Editing a minibinder against a Stygiolobus DUF3211 protein

The target was a DUF3211 domain-containing protein from Stygiolobus.

Target sequence: MWVNERLSFSPLLYRMLTKPEFFIPLTWHFHVFEKKSDNEYIVFLYPYETTENVKVGEQLQKYILTISSSSEGLKYIVEEQKGKVRYNFIISAISTGRNLNIMVGVEKKGIFSSVPVEPKHILEHISNNLKYLKVD

Starting binder sequence: EFDLEEQLRFFIRIARSIIRSAERQGTERSRRVIKALRPFIREFREFLESGNLDSPEAKREIREFLELILD

Folding the sequences together gives this model.
């Protein structure tokens, strides 16, 4: 299932959205844990928006973030390492240069798998967070 | 409606995410990033606690923060 939203283009916004440490926390309770390379990160899904509430020994859902570029834009893939869930985020500048498009999708293996959060809720969360990036 | 309190909380969340990622890397550059960002977290918390959300100081600190994380 895919959902998308079109936003006013800003060079500042686009640059921020293309940095995983900035983008991933906007999507839900995902948090970049470790950079493995320019195109691969370890990401955890946290039970809360901040990591301060996670106790020692608490089991977190581990994801692998892969980043790729194409003619369609910048793509983040956030996939459970041994799990059944893969999130896709595509950030693209629309050809007129006036808009950004953010697409969110999820793929799951098996009909009994559940997703931690639905793509439409992720997109709503991103949109709400992005309201606060404006200065003056 | 634009909410200045939520804006500062959002920026604190972003700063913490960057710091946590940097702590895992353990490089000299990562340590510089942490050193540069921690003062902003303290300042933003102070603005939230005092209610000083719409002052020239708060706006200046926000601009400086954004310039830092984009650099």
């Amino acid at each position: 299932m895919w959902v998308n939203e079109r936003l006013s283009f800003s060079p500042l916004l686009y640059r921020m959205l293309t940095k995983p440490e900035f983008f991933i926390p906007l999507t839900w309770h995902f948090h970049v844990f470790e950079k493995k390379s320019d195109n691969e990160y370890i990401v955890f899904l946290y039970p809360y928006e901040t990591t301060e509430n996670v106790k020692v020994g608490e089991q977190l859902q581990k994801y692998i973030l892969t980043i790729s570029s194409s003619s369609e834009g910048l793509k983040y893939i956030v996939e459970e390492q041994k799990g059944k869930v893969r999130y896709n985020f595509i950030i693209s500048a629309i050809s007129t240069g006036r808009n950004l498009n953010i697409m969110v999708g999820v793929e799951k293996k098996g009909i009994f798998s559940s997703v931690p959060v639905e793509p439409k809720h992720i997109l709503e969360h991103i949109s709400n967070n992005l309201k606060y990036l404006k200065v003056d | 409606e634009f909410d200045l309190e939520e804006q500062l909380r959002f920026f604190i969340r972003i700063a913490r995410s960057i710091i946590r990622s940097a702590e895992r890397q353990g490089t000299e550059r990562s340590r510089r990033v942490i050193k540069a960002l921690r003062p902003f977290i303290r300042e933003f918390r102070e603005f939230l606690e005092s209610g000083n959300l719409d002052s020239p100081e708060a706006k200046r600190e926000i601009r400086e923060f954004l310039e830092l994380i984009l650099d």

All structures and effects on binding described here were a prediction model's estimates, presumably reasonable but never measured.

Round 1 made F10Y/Q25I in the binder's first helix and L66A in its third. The starting design had no reliable placement on the target, so the old residues' contacts were unknown. The variant ranked worse. It could not be placed either, leaving no structural explanation.

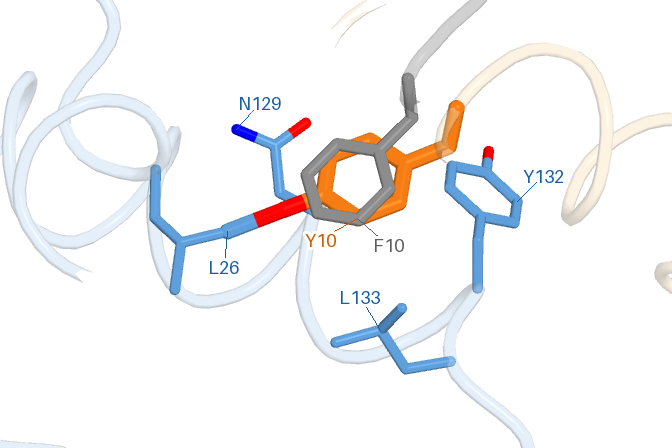
F10Y near target Leu26, Asn129, Tyr132 and Leu133, with the old side chain gray, the new one orange and target residues blue. The close-ups each come from a single predicted structure, whose polar contacts are dashed; some don't hold up in repeat predictions, and the text doesn't count them.

Round 2 applied I62M/R63L/I69Y to the starting design's third helix, removing a charge and adding an aromatic ring. Predicted binding was weaker, and the binder's position remained uncertain.

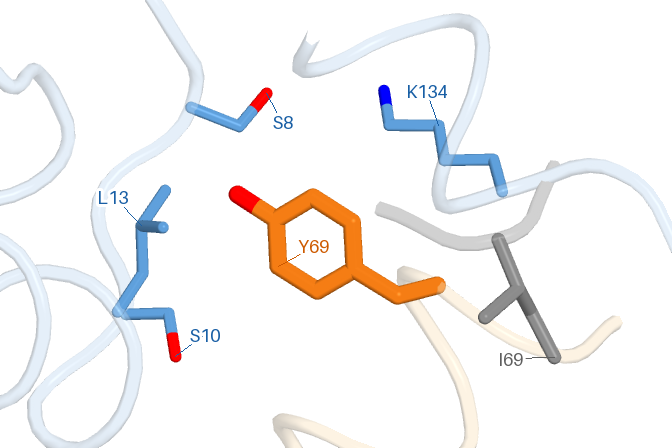
I69Y near target Ser8, Ser10, Leu13 and Lys134, with the old binder laid onto the new pose.

Round 3, F10Q/Q25N/L70F, took a ring from the first helix, shortened an amide side chain and put a ring near the binder's C terminus. The model found this design less likely to bind and settled on no arrangement for it.

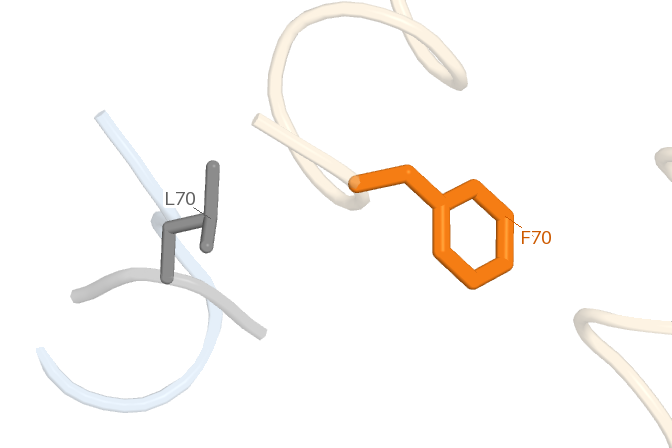
L70F, with the old binder laid onto the new pose and no target residue close enough to draw.

Round 4 tried L66I/I69Y/L70D, giving the third helix a beta-branched residue, a phenol and an acid in place of aliphatic side chains. It ranked worse than the start, again without trustworthy contacts.

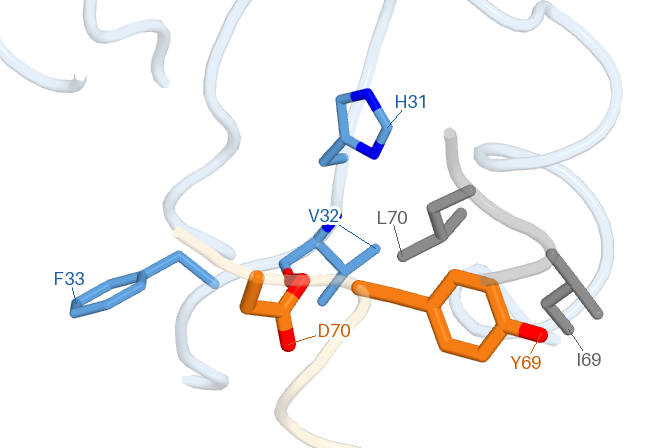
L70D and I69Y near target His31, Val32 and Phe33, with the old binder laid onto the new pose.

In round 5, F2V/Q7L/S21R shrank a hydrophobic residue, removed an amide and added a positive charge along the first helix. Predicted binding weakened, and the complex was too uncertain to show why.

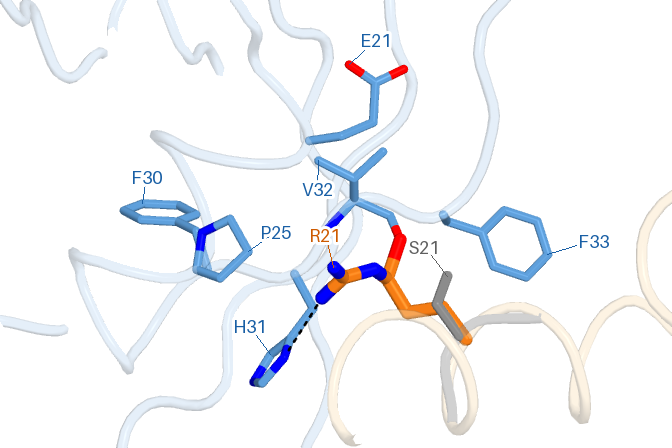
S21R near target Glu21, Pro25 and Phe30 to Phe33, with the old binder laid onto the new pose.

Round 6 used F2P/F10E/R24L, replacing two phenylalanines of the first helix with proline and an acid, and an arginine with leucine. This variant ranked worse and found no definite site.

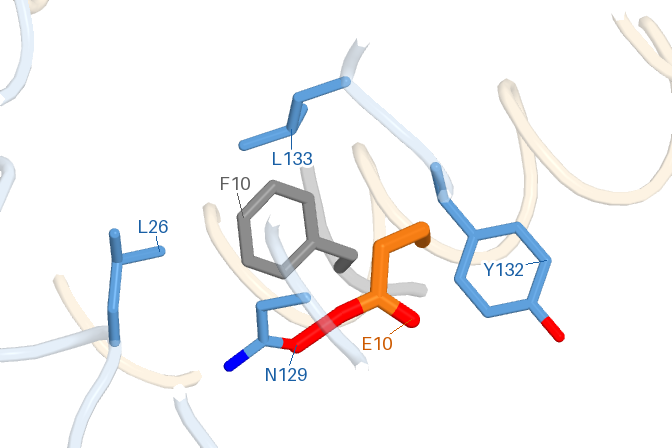
F10E near target Leu26, Asn129, Tyr132 and Leu133.

Round 7, R13Q/S17T/R20T, put neutral polar side chains on successive turns of the first helix, removing two positive charges. By the model, it was less likely to bind. Its placement was unresolved, and the starting design remained the running best.

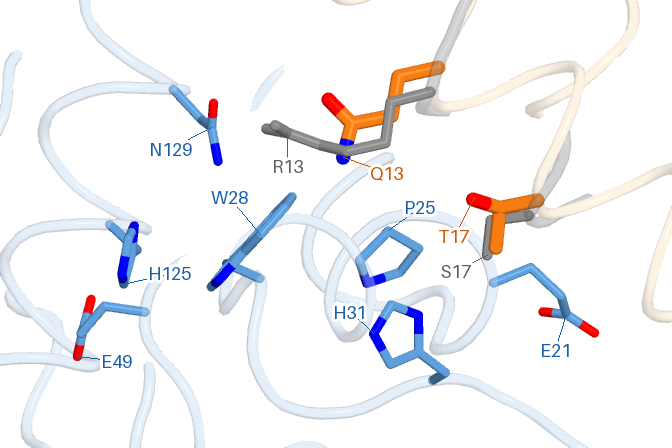
R13Q and S17T among target residues including Glu21, Pro25, Trp28 and His31.

Round 8 made E6A/R16K/S17G in the first helix, removing an acid, exchanging one base for another and dropping a hydroxyl, all without known partners. The design ranked better and became the running best.

The binder now had a definite position. Its Ala6 lay against target Tyr132, its Lys16 grazed target Glu52, and its Gly17 made no lasting contact. A methyl group plausibly suited the tyrosine ring better than a carboxylate did, but the three edits came together and none could be credited alone.

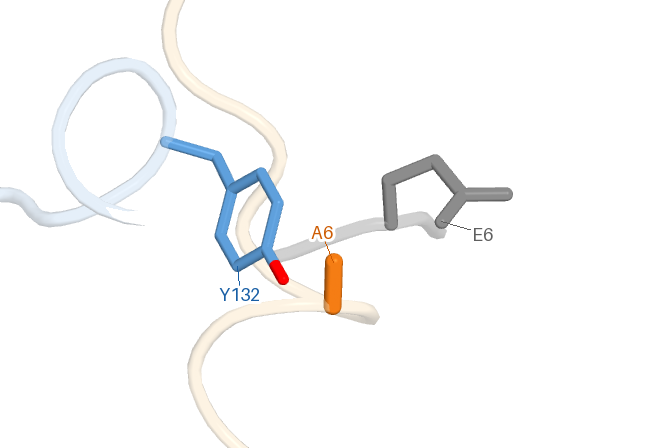
E6A beside target Tyr132.

Round 9 added D3A/R63E/L70P to this design. Binder Asp3 had rested on target Tyr132. In the third helix, Arg63 had no regular partner, while Leu70 lay against target Arg15 and Met16. Predicted binding was weaker.

The binder shifted. Its Ala3 met target Lys134, while its Glu63 and Pro70 only brushed target Arg15 and Lys19, respectively. New contacts formed, including binder Phe65 with target Phe22, but binder Phe2 and Phe11 both left target Leu133. Proline lacks leucine's reach and a backbone hydrogen-bond donor, so it may have loosened the end of the helix.

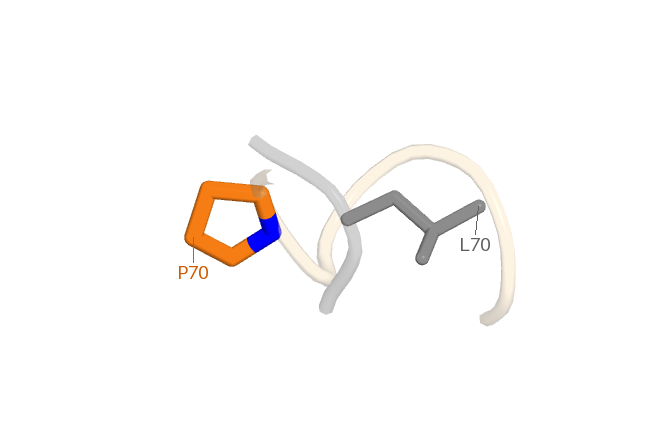
L70P, with the old binder laid onto the new pose and no target residue near enough to draw.

Round 10 introduced D3I/Q7H/K16E in the first helix. Binder Asp3 had touched target Tyr132, and binder Lys16 had just reached target Glu52. Binder Gln7 had lain on target Leu133 and hydrogen-bonded to the backbone of target Lys134. The variant ranked far worse.

The model could no longer place it reliably. Histidine may have failed to reproduce glutamine's hydrogen bond, and the new glutamate may have repelled target Glu52, though neither idea was tested separately.

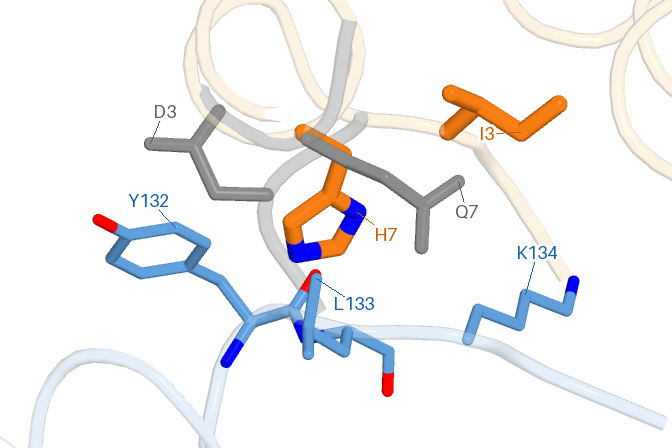
Q7H and D3I near target Tyr132, Leu133 and Lys134, with the variant laid onto the earlier design's pose.

Round 11 tested E1K/F11W/R24K. Glu1, at the binder's tip, had skimmed target Lys131. In the first helix, Phe11 had pressed on target Leu133, and Arg24 had lain against target Phe33 and hydrogen-bonded to its backbone. The model judged the variant less likely to bind.

Again the placement became uncertain. Tryptophan was perhaps too bulky beside target Leu133, or lysine a poor substitute for arginine's longer, more versatile side chain.

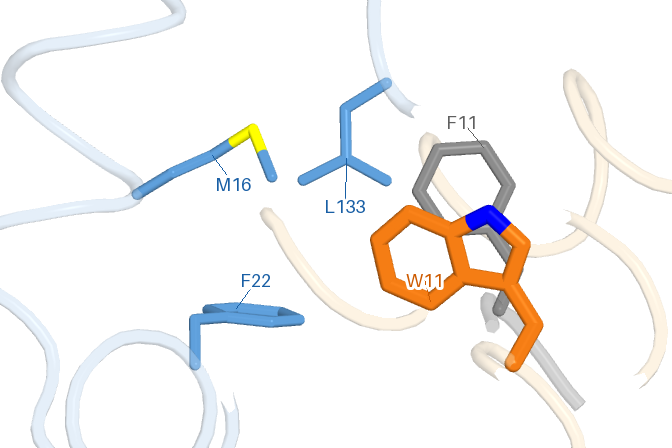
F11W near target Met16, Phe22 and Leu133.

Round 12 made D3E/R13L/L66I. Binder Asp3 had sat against target Tyr132. Arg13, midway along the first helix, had hydrogen-bonded to the target backbone at Pro25, Thr50 and Thr51, while Leu66 in the third helix had scarcely reached target Met16. Predicted binding was far stronger, and this design became the running best.

Binder Ile66 now nestled against target Met16, Phe22 and Val135. Binder Glu3 only grazed target Tyr132, and binder Leu13 lightly touched target Pro25 and His31. Elsewhere, the binder's Phe2 let go of the target, its Gln7 hydrogen-bonded to the backbone of target Tyr132, and its Phe10 gained contact with target Asn129 and Tyr132. Better seating of nonpolar side chains probably outweighed the arginine's lost hydrogen bonds, which are often worth little where water competes. Still, no edit was isolated, and L66I had also been part of the variant that ranked worse in round 4.

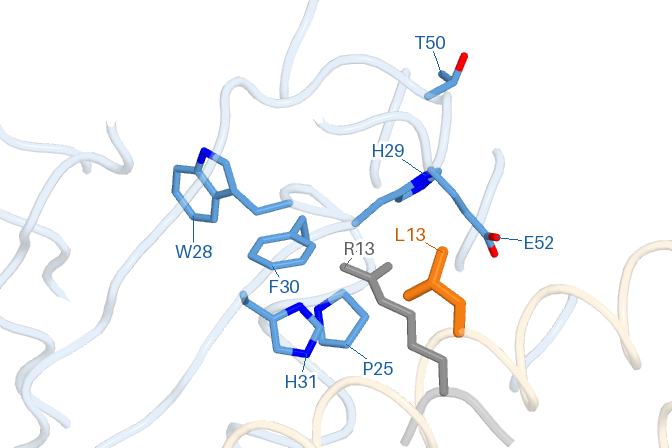
R13L near target Pro25, Trp28 to His31, Thr50 and Glu52.

Round 13 applied E3D/S21M/L68V to the new running best. In the first helix, Glu3 had been in slight contact with target Tyr132, and Ser21 with target Val32 and Phe33. Leu68 in the third helix had no consistent contact. The variant ranked worse.

Binder Met21 spread over target Glu21, Val32, Phe33, Glu34 and Tyr41, and binder Asp3 formed a backbone-to-backbone hydrogen bond with target Tyr132. However, binder Gln7 lost its hold on that tyrosine, and binder Phe10 left target Asn129. The gains may have come at the expense of more valuable contacts.

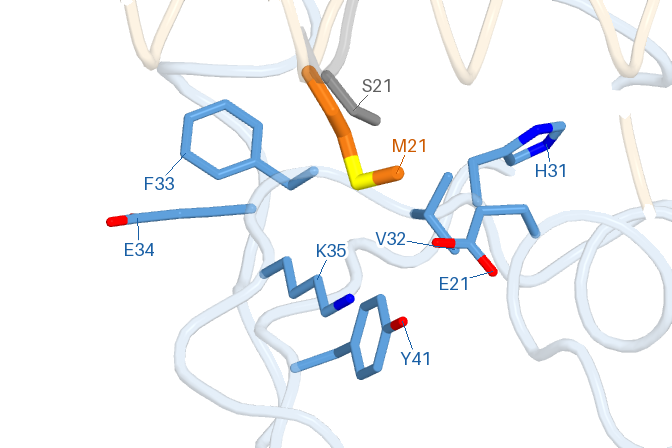
S21M near target Glu21, His31 to Lys35 and Tyr41.

Round 14, E3D/L13T/S21M, repeated two of those edits and put threonine in place of binder Leu13, which had brushed target Pro25 and His31. Predicted binding was weaker than for the running best.

Binder Thr13 found no stable partner, while binder Met21 covered the same patch as before and binder Asp3 lay on target Tyr132. The binder shifted, bringing its Phe2 back to the target, but its Gln7 again lost target Tyr132 and its Phe10 lost target Asn129. The repeated pattern suggested that the shared edits disturbed the seating of the first helix.

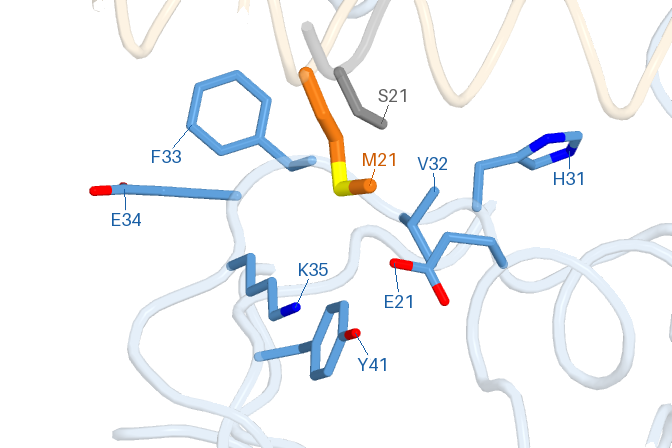
S21M with target Glu21, His31 to Lys35 and Tyr41.

Round 15 made the conservative edits K16R/I66V/L70V. Binder Lys16 had skimmed target Glu52. In the third helix, Ile66 had rested on target Met16, Phe22 and Val135, and Leu70 on target Arg15, Met16 and Phe22. By the model, the variant was far less likely to bind.

Binder Arg16 gained a salt bridge with target Glu52. Binder Val66 traded target Val135 for target Leu12, binder Ile62 took up the vacated contact, and binder Val70 kept the leucine's partners. These contacts did not explain so large a drop. Possibly the shorter valines filled the hydrophobic patch less snugly, and the salt bridge repaid little.

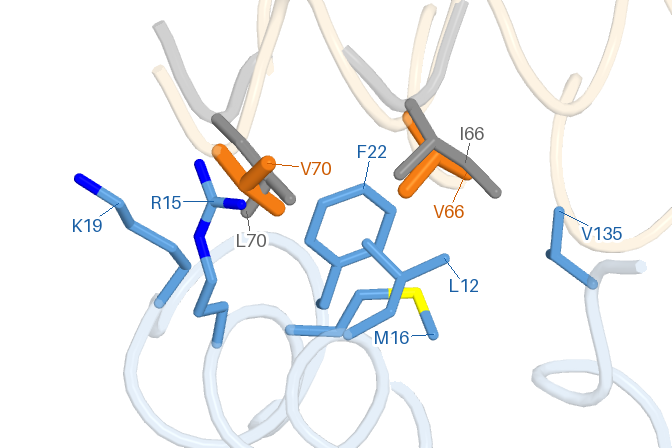
L70V and I66V near target Leu12, Arg15, Met16, Lys19, Phe22 and Val135.

Round 16 tried F2V/L13T/S21M in the first helix. Binder Phe2 had no persistent contact, binder Leu13 had grazed target Pro25 and His31, and binder Ser21 had just reached target Val32 and Phe33. The design ranked far worse.

Binder Val2 stayed unengaged, binder Thr13 met target Thr51, and binder Met21 extended its earlier patch to target Lys35. Meanwhile, binder Phe10 lost target Asn129 and Tyr132, and binder Ile66 lost target Phe22. Every variant carrying S21M thus separated binder Phe10 from target Asn129. The longer side chain may have levered the helix out of place, although it was never tried alone.

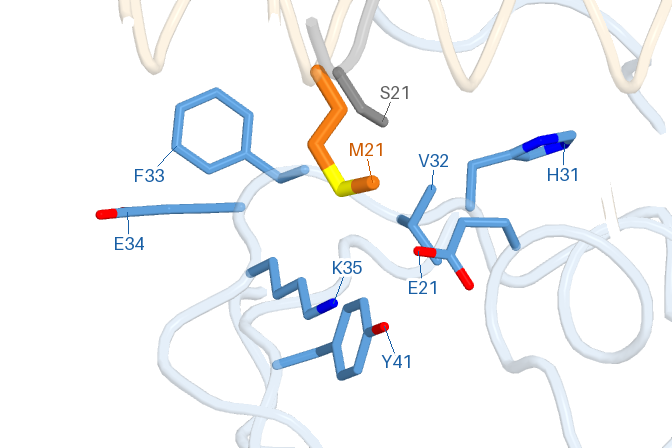
S21M beside target Glu21, His31 to Lys35 and Tyr41.

The best design overall came from round 12. It carried D3E/E6A/R13L/R16K/S17G/L66I, ranked far better than the start and had a confidently predicted interface.

Final binder sequence: EFELEAQLRFFILIAKGIIRSAERQGTERSRRVIKALRPFIREFREFLESGNLDSPEAKREIREFIELILD

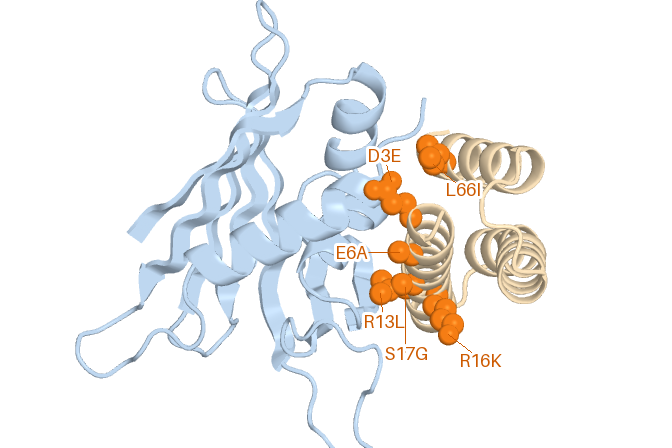
The whole final complex, with the target pale blue, the binder pale orange and side chains that differ from the start as orange spheres.

The predictions favored a largely hydrophobic face built from the binder's first and third helices. On the first, Phe10 lay among target Pro25, Leu26, Asn129, Tyr132 and Leu133, supported by binder Phe11 on target Leu133, binder Ile14 on target Phe22 and Pro25, and binder Ile18 on target Glu21. A small residue at binder position 6 and a hydrogen-bonding glutamine at 7 suited target Tyr132, while binder Arg24 formed a salt bridge with target Glu34. On the third helix, the full-sized aliphatic residues Ile66, Ile69 and Leu70 gathered around target Phe22, with the first and last also covering target Met16.

Since edits always came in groups, the warnings were tentative. The predictions disfavored designs with a more polar residue at binder position 10, tryptophan at 11, a replacement for glutamine at 7, a long side chain at 21, or smaller residues at 66 and 70. They favored keeping the central packing intact over adding contacts at its edge.